# Tuning a nanobody against a dinitrogenase cofactor biosynthesis protein

The target is a dinitrogenase iron-molybdenum cofactor biosynthesis protein from Euryarchaeota, possibly a single domain of it.

Target sequence: MRIGIPVMDKNGYESIIGQHFGRVPYFAIVDMEKKDISFIDNTSEHFGGMGKPPELLRSNDVEIMLCSALGPKAIQLFESYGIEIFVGASGTVRNTMEQWKNGNLREATDANACKEHRH

The binder is a 124-residue nanobody, numbered sequentially rather than by an antibody scheme.

Starting design: QVQLVESGGGLVQAGDSLTLSCAASGRTISLYTVGWFRQHPGKEREFVASIVMFEGSTYYADSVKGRFTISRDDVKNMVYLQMNSLKPEDTAVYYCAAGRALNPNLPEEKYAYWGQGTQVTVSS

Predicted structure:
């Protein structure tokens, strides 16, 4: 099981998370079984290749993305690739992993949308 | 979306054993912490035991430690509570709950999904 985190640098667990998944230079990849961290370049979005960050993450077997914020259309897109989204992350990869493990990030899904406020 | 259903409650005598089951559906719970809570008549709900589904670490309330054992079958999406040496003080409604975390010390307010409860009554 692999976790993707948008980051601004390649500094292991001390890498700083980025605010916009489509504008970060890298994704950190945390492998929960192997207990290691690696990095991939975010080469996909602006040049027409395989296109989009969800495709890039899925081709690297990422099942979960942890990030600061994500809009509803982006949530739907990641979910269509089978990638679960957690929001509210801050600081480093280390901080973000601790937040997630302790249940301090919020899962962002269509199922979590408040139905009473859709009028 | 996770749905939880408890089973295995009933009326037993002091000193008896009983196994509660919690069946999860809707999605796999491999990245959840599952806990058992209980509510005695007229009291607030209290923590009993928890297990992290991914790696199997557990935590127990002092009042049940050594008597109760929590276990899992993550292939079947099941959690069990083996209750031995039951006492009248164990009489309660028992709830299964799940929170998206990898921490056996997960606070009660972080458990997002709850079952309907199963009654355990221990007579003297």
């Amino acid at each position: 099981m692999r976790i993707g985190i948008p980051v601004m640098d390649k500094n292991g667990y001390e890498s700083i998370i980025g605010q916009h998944f489509g504008r970060v230079p890298y994704f950190a990849i945390v492998d929960m079984e192997k207990k290691d961290i690696s990095f991939i370049d975010n080469t996909s979005e602006h040049f027409g290749g395989m296109g989009k960050p969800p495709e890039l993450l899925r081709s690297n077997d990422v099942e979960i993305m942890l990030c600061s914020a994500l809009g509803p259309k982006a949530i739907q897109l990641f979910e269509s690739y089978g990638i679960e989204i957690f929001v509210g992350a801050s600081g480093t990869v280390r901080n973000t992993m601790e937040q997630w493990k302790n249940g301090n990030l919020r899962e962002a899904t269509d199922a979590n949308a408040c139905k009473e406020h859709r009028h | 979306q996770v749905q939880l259903v408890e089973s295995g409650g009933g009326l037993v005598q002091a000193g008896d054993s009983l196994t509660l089951s919690c069946a999860a559906s809707g999605r796999t719970i491999s990245l959840y912490t599952v806990g058992w809570f209980r509510q005695h008549p007229g009291k607030e709900r209290e923590f009993v035991a928890s297990i992290v589904m991914f790696e199997g670490s557990t935590y127990y309330a002092d009042s049940v430690k050594g008597r109760f054992t929590i276990s899992r079958d993550d292939v079947k999406n099941m959690v069990y509570l083996q209750m031995n040496s039951l006492k009248p003080e164990d009489t309660a409604v028992y709830y299964c709950a799940a929170g998206r975390a990898l921490n056996p010390n997960l606070p009660e307010e972080k458990y997002a999904y709850w079952g309907q409860g199963t009654q355990v009554t221990v007579s003297s």

The site spans the target's W100–N102 helix end, the loop after it, strand residues E84 and F86, and a patch around M1, M32 and E33. All structures and binding effects here were computed, and none were measured.

Each variant was built on the running best, initially the starting design. Mutated residues always belong to the binder.

## L31G

L31 in CDR1 rested against the target's M1 and W100. With L31G, the modelled complex seemed just as tightly bound, and the mutation was not kept.

Glycine only grazed those residues, but the binder's R27 and F54 picked up contacts, which may have compensated.

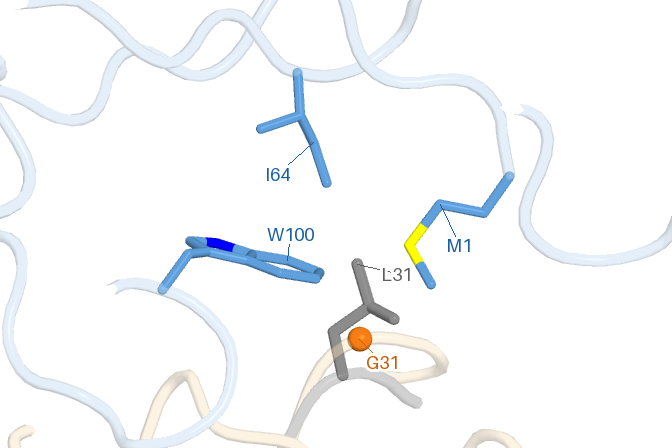
L31G near the target's M1, I64 and W100, with the old side chain gray, the new one orange and target residues blue. Dashes in these pictures mark polar contacts in a single prediction; the text follows the consensus of the predictions, so the two can differ.

## Y32P+A101L+K110N

Y32 in CDR1 had no steady contact. In CDR3, A101 brushed the target's W100–G103, and K110 hydrogen-bonded to its N104 and G103 backbone. Against the running best, this variant lost heavily on predicted affinity.

It could not be placed reliably on the target. Proline may have distorted CDR1, leucine may have crowded the helix end, or asparagine may have been too short.

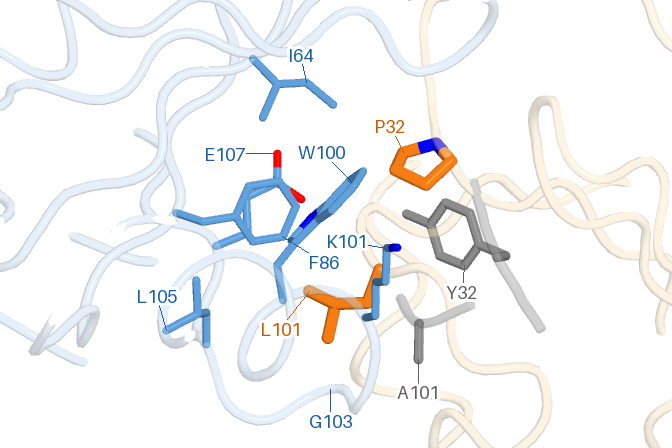
A101L and Y32P, with target residues including F86, W100 and K101.

## R27N+F54R

R27 in CDR1 formed salt bridges with the target's E84 and E107, while F54 in CDR2 leaned on its M32. The predicted verdict was reduced binding.

R54 reached the target's M1 and paired with E33, but N27 held nothing steadily. The new salt bridge may not have repaid the lost ones, though either mutation could have been responsible.

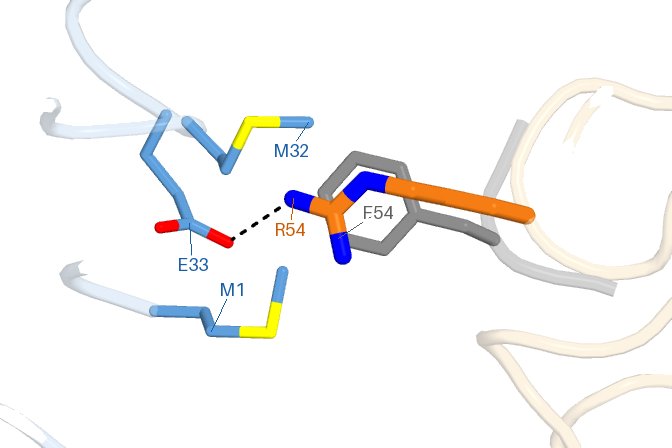
F54R beside the target's M1, M32 and E33.

## T28S+S30R

Neither CDR1 residue had a steady contact. With both mutations included, the binder was expected to outbind the running best, and this variant took its place.

S28 stayed unengaged, while R30 formed a salt bridge with the target's E33. A long, positive side chain reaching an acidic patch is the likelier explanation, although S30R was never tested alone.

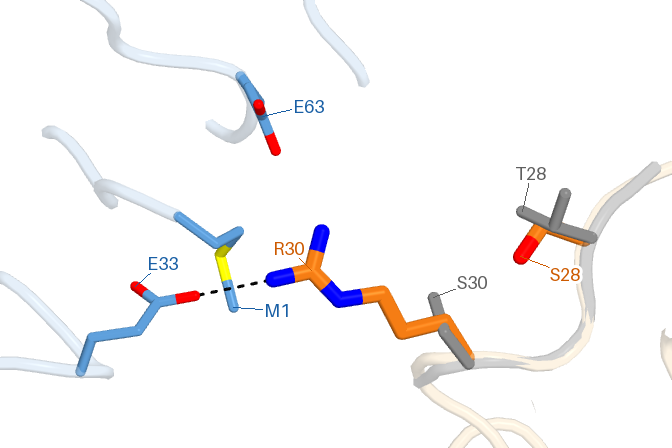
S30R and T28S with the target's M1, E33 and E63.

## L31F+L102T

L31 sat against the target's M1 and W100. L102 in CDR3 lay on the target's W100 and K101, with a backbone-to-backbone hydrogen bond to K101. This variant came out as likely far looser than the running best.

No dependable pose emerged. Enlarging one hydrophobic contact while making its neighbor smaller and more polar may have spoiled the fit around W100.

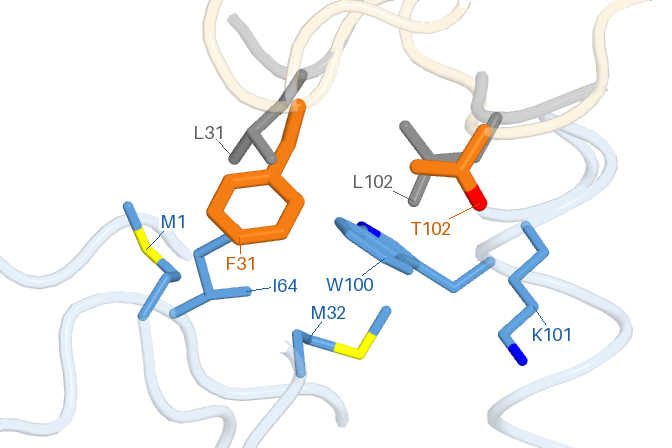
L31F and L102T around the target's M1, W100 and K101.

## L102Y

Here the leucine on the target's W100 and K101 was changed alone. With L102Y, the modelled complex seemed much more loosely bound.

Tyrosine kept those contacts and the backbone bond, and also reached the target's M1 and M32. However, the binder's F54 lost M32, and its R30 switched from E33 to E63. The bulky ring probably displaced its neighbors, so touching more of the target did not mean fitting better.

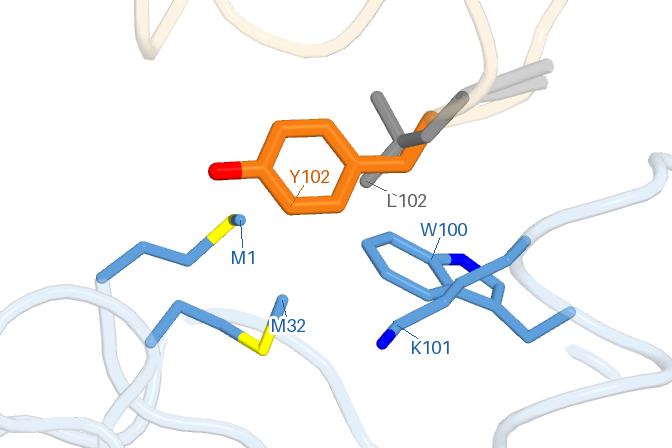
L102Y among the target's M1, M32, W100 and K101.

## R27H+A101N+L106H

R27 paired with the target's E84 and E107. In CDR3, A101 skimmed the helix end and L106 grazed the target's N102. Against the running best, the variant lost by a wide margin on predicted affinity.

N101 hydrogen-bonded to the target's N102 backbone, but neither histidine made a steady contact. Histidine is shorter than arginine and mostly neutral, so the lost salt bridges were one plausible cause.

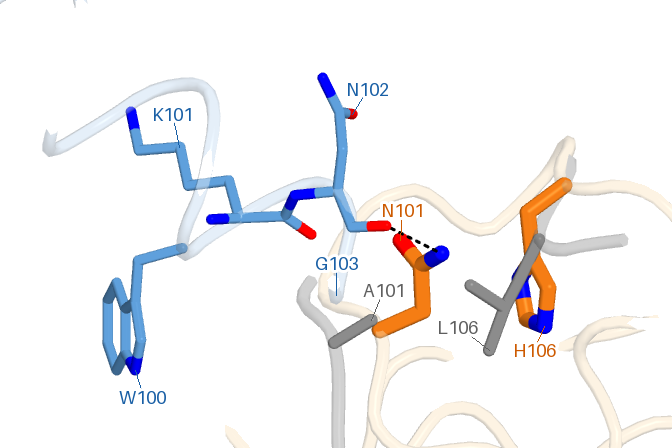
A101N and L106H by the target's W100, K101, N102 and G103.

## F54L+R100Y+A101L

F54 touched the target's M32 and E33. R100 in CDR3 bridged to its E84 and E107 and lay on F86, while A101 sat lightly by the helix end. The computed verdict was greatly reduced binding.

The pose was too uncertain to interpret. Every variant that enlarged A101 fared badly, which hints at limited room, but each carried other mutations too.

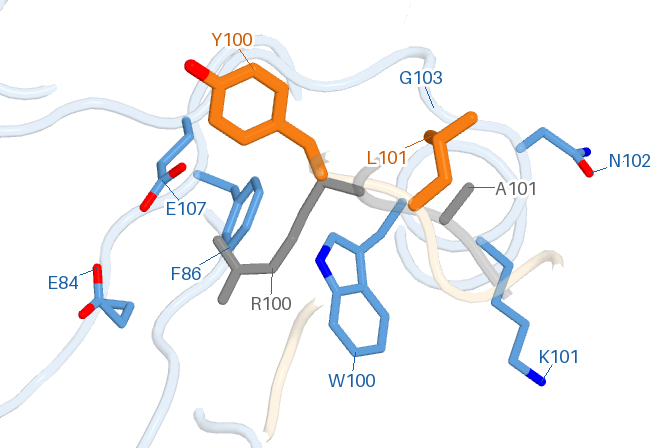
R100Y and A101L, with target residues including E84, F86, W100 and E107.

## R27K

This changed only the arginine paired with the target's E84 and E107. Carrying R27K, the binder was expected to track the running best closely, and arginine stayed.

Lysine kept both salt bridges. Together with the asparagine and histidine variants, this suggests that reach and positive charge mattered more than arginine's particular shape.

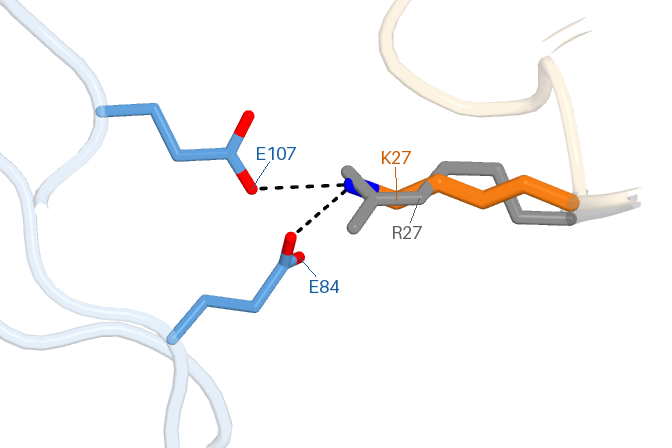
R27K with the target's E84 and E107.

## L102V

L102 again started out against the target's W100 and K101. The valine variant was predicted to be looser than the running best.

V102 retained both contacts and the backbone bond, while the binder's R30 again moved from E33 to E63. Valine is shorter and branches nearer the backbone, so it probably filled the space less well. Leucine appeared to be a good size between valine and tyrosine.

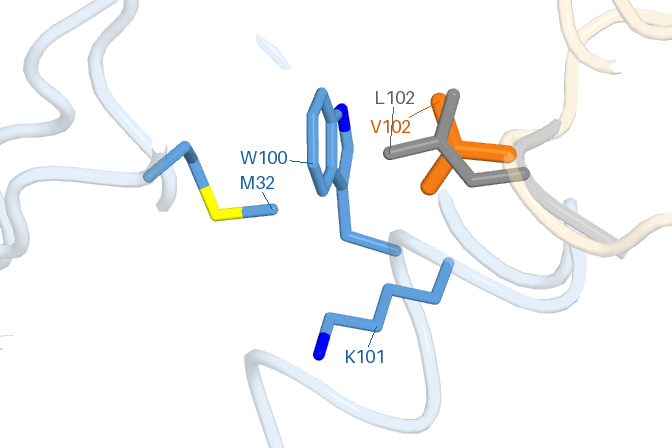
L102V near the target's M32, W100 and K101.

## R27Y+N103Q

R27 held its acidic partners, and N103 in CDR3 hydrogen-bonded to the target's N102. With R27Y+N103Q, the complex seemed far more loosely bound in the prediction.

The binder had no reliable placement. Removing the charge at 27 again accompanied a loss, though the longer amide at 103 may have contributed.

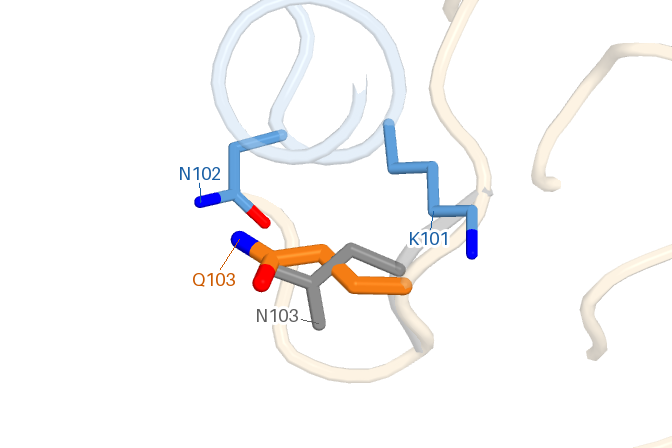
N103Q beside the target's K101 and N102.

## L31G+R100I+A112D

L31 contacted the target's M1 and W100, R100 engaged its E84, E107 and F86, and A112 in CDR3 had no steady partner. Against the running best, this variant won by a large margin on predicted affinity and was carried forward.

G31 made a backbone hydrogen bond to the target's W100, and I100 nestled against F86, R106 and E107. D112 stayed unengaged. The binder's R27 traded its E84 salt bridge for one with E79 while still lying against E84. Its S28 gained a backbone bond to E84, and its N103 let go of N102.

Glycine may have let CDR1 settle closer while isoleucine gave F86 a hydrophobic partner. L31G alone had made little difference earlier, so the gain probably needed at least one of the other mutations.

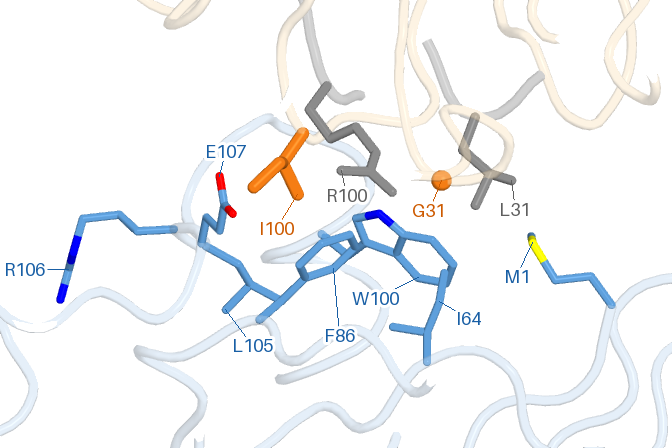
R100I and L31G, with target residues including F86, W100, R106 and E107.

## E55D

E55 in CDR2 had no steady contact. The predicted verdict was essentially unchanged binding, so glutamate stayed.

Aspartate found no partner either, as one might expect when shortening an acid that lies away from the target.

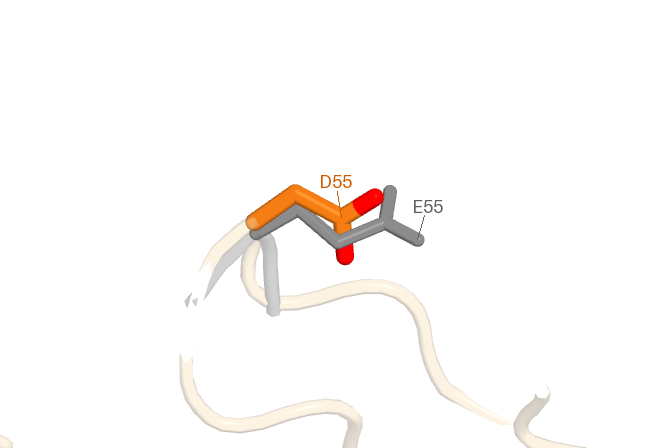
E55D, with no target residue close enough to draw.

## I29L

I29 in CDR1 also lacked a steady contact. With I29L included, the binder was expected to outbind the running best, and the mutation was kept.

L29 did not engage the target, and the binder's S28 lost its backbone bond to E84. The contacts do not explain the gain, though a subtle change in loop shape is possible.

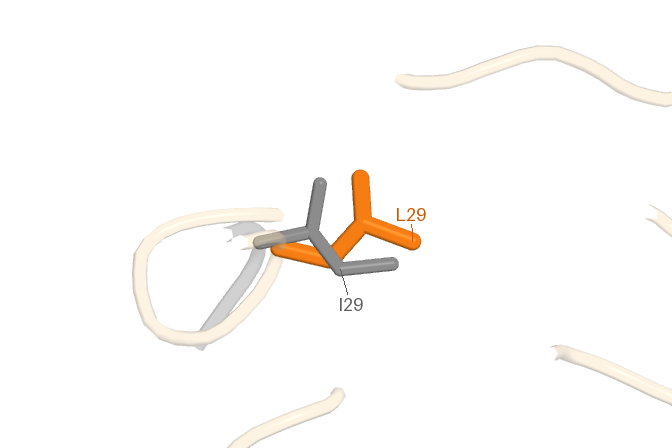
I29L, with no target residue near enough to show.

## G31N

G31 hydrogen-bonded through its backbone to the target's W100. The asparagine variant came out as likely much looser than the running best.

N31 touched the target's M1, I64 and W100 and hydrogen-bonded to E84, but the backbone bond disappeared. The binder's R27 lost E79, Y32 lost F86 and I100 lost R106, although N103 and K110 regained hydrogen bonds. Leucine had been tolerated here earlier, so the newer arrangement may have depended on glycine's small size, or a polar amide may have suited this hydrophobic patch poorly.

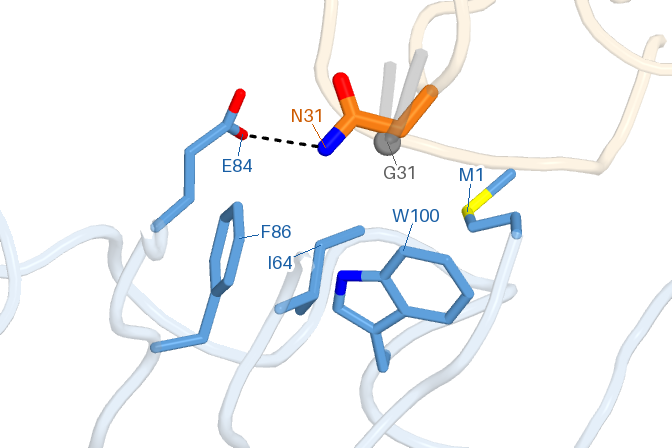
G31N among the target's M1, I64, E84, F86 and W100.

## What this target wants from a binder

The best design carried T28S+I29L+S30R+L31G+R100I+A112D. It was predicted to bind far better than the start, with a confidently modelled interface.

Final design: QVQLVESGGGLVQAGDSLTLSCAASGRSLRGYTVGWFRQHPGKEREFVASIVMFEGSTYYADSVKGRFTISRDDVKNMVYLQMNSLKPEDTAVYYCAAGIALNPNLPEEKYDYWGQGTQVTVSS

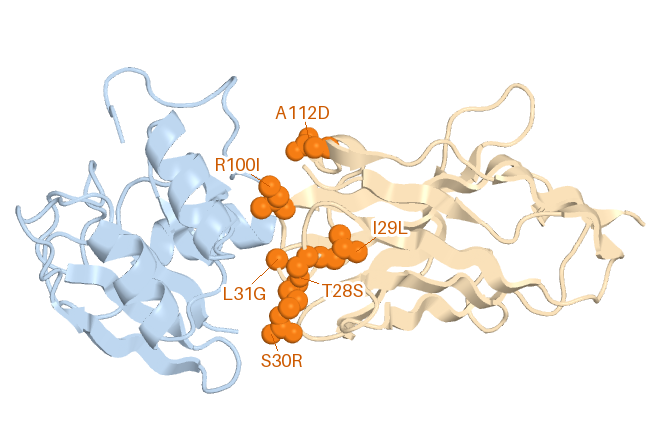
The whole final complex, with the target pale blue, the binder pale orange and side chains that differ from the start as orange spheres.

The predictions favor long, positive side chains facing the target's acids. Binder R27 ended up paired with E79 and E107, and lysine served equally well in an earlier background. Binder R30 finished against M1, paired with E63.

Between those charges, they favor close hydrophobic fit. Binder L102 covered the target's W100 and K101 and bonded to the K101 backbone, while G31 bonded to W100. Binder I100 and Y32 shared the target's F86, and F54 covered M1 and M32. At the edges, binder K110 and Y113 hydrogen-bonded to the target's N104 and E107, respectively.

The predictions argue against tyrosine or valine at binder position 102, and against asparagine at 31 in the final arrangement. Less firmly, because the evidence came from combined mutations, they disfavor removing the charge at 27 or enlarging A101.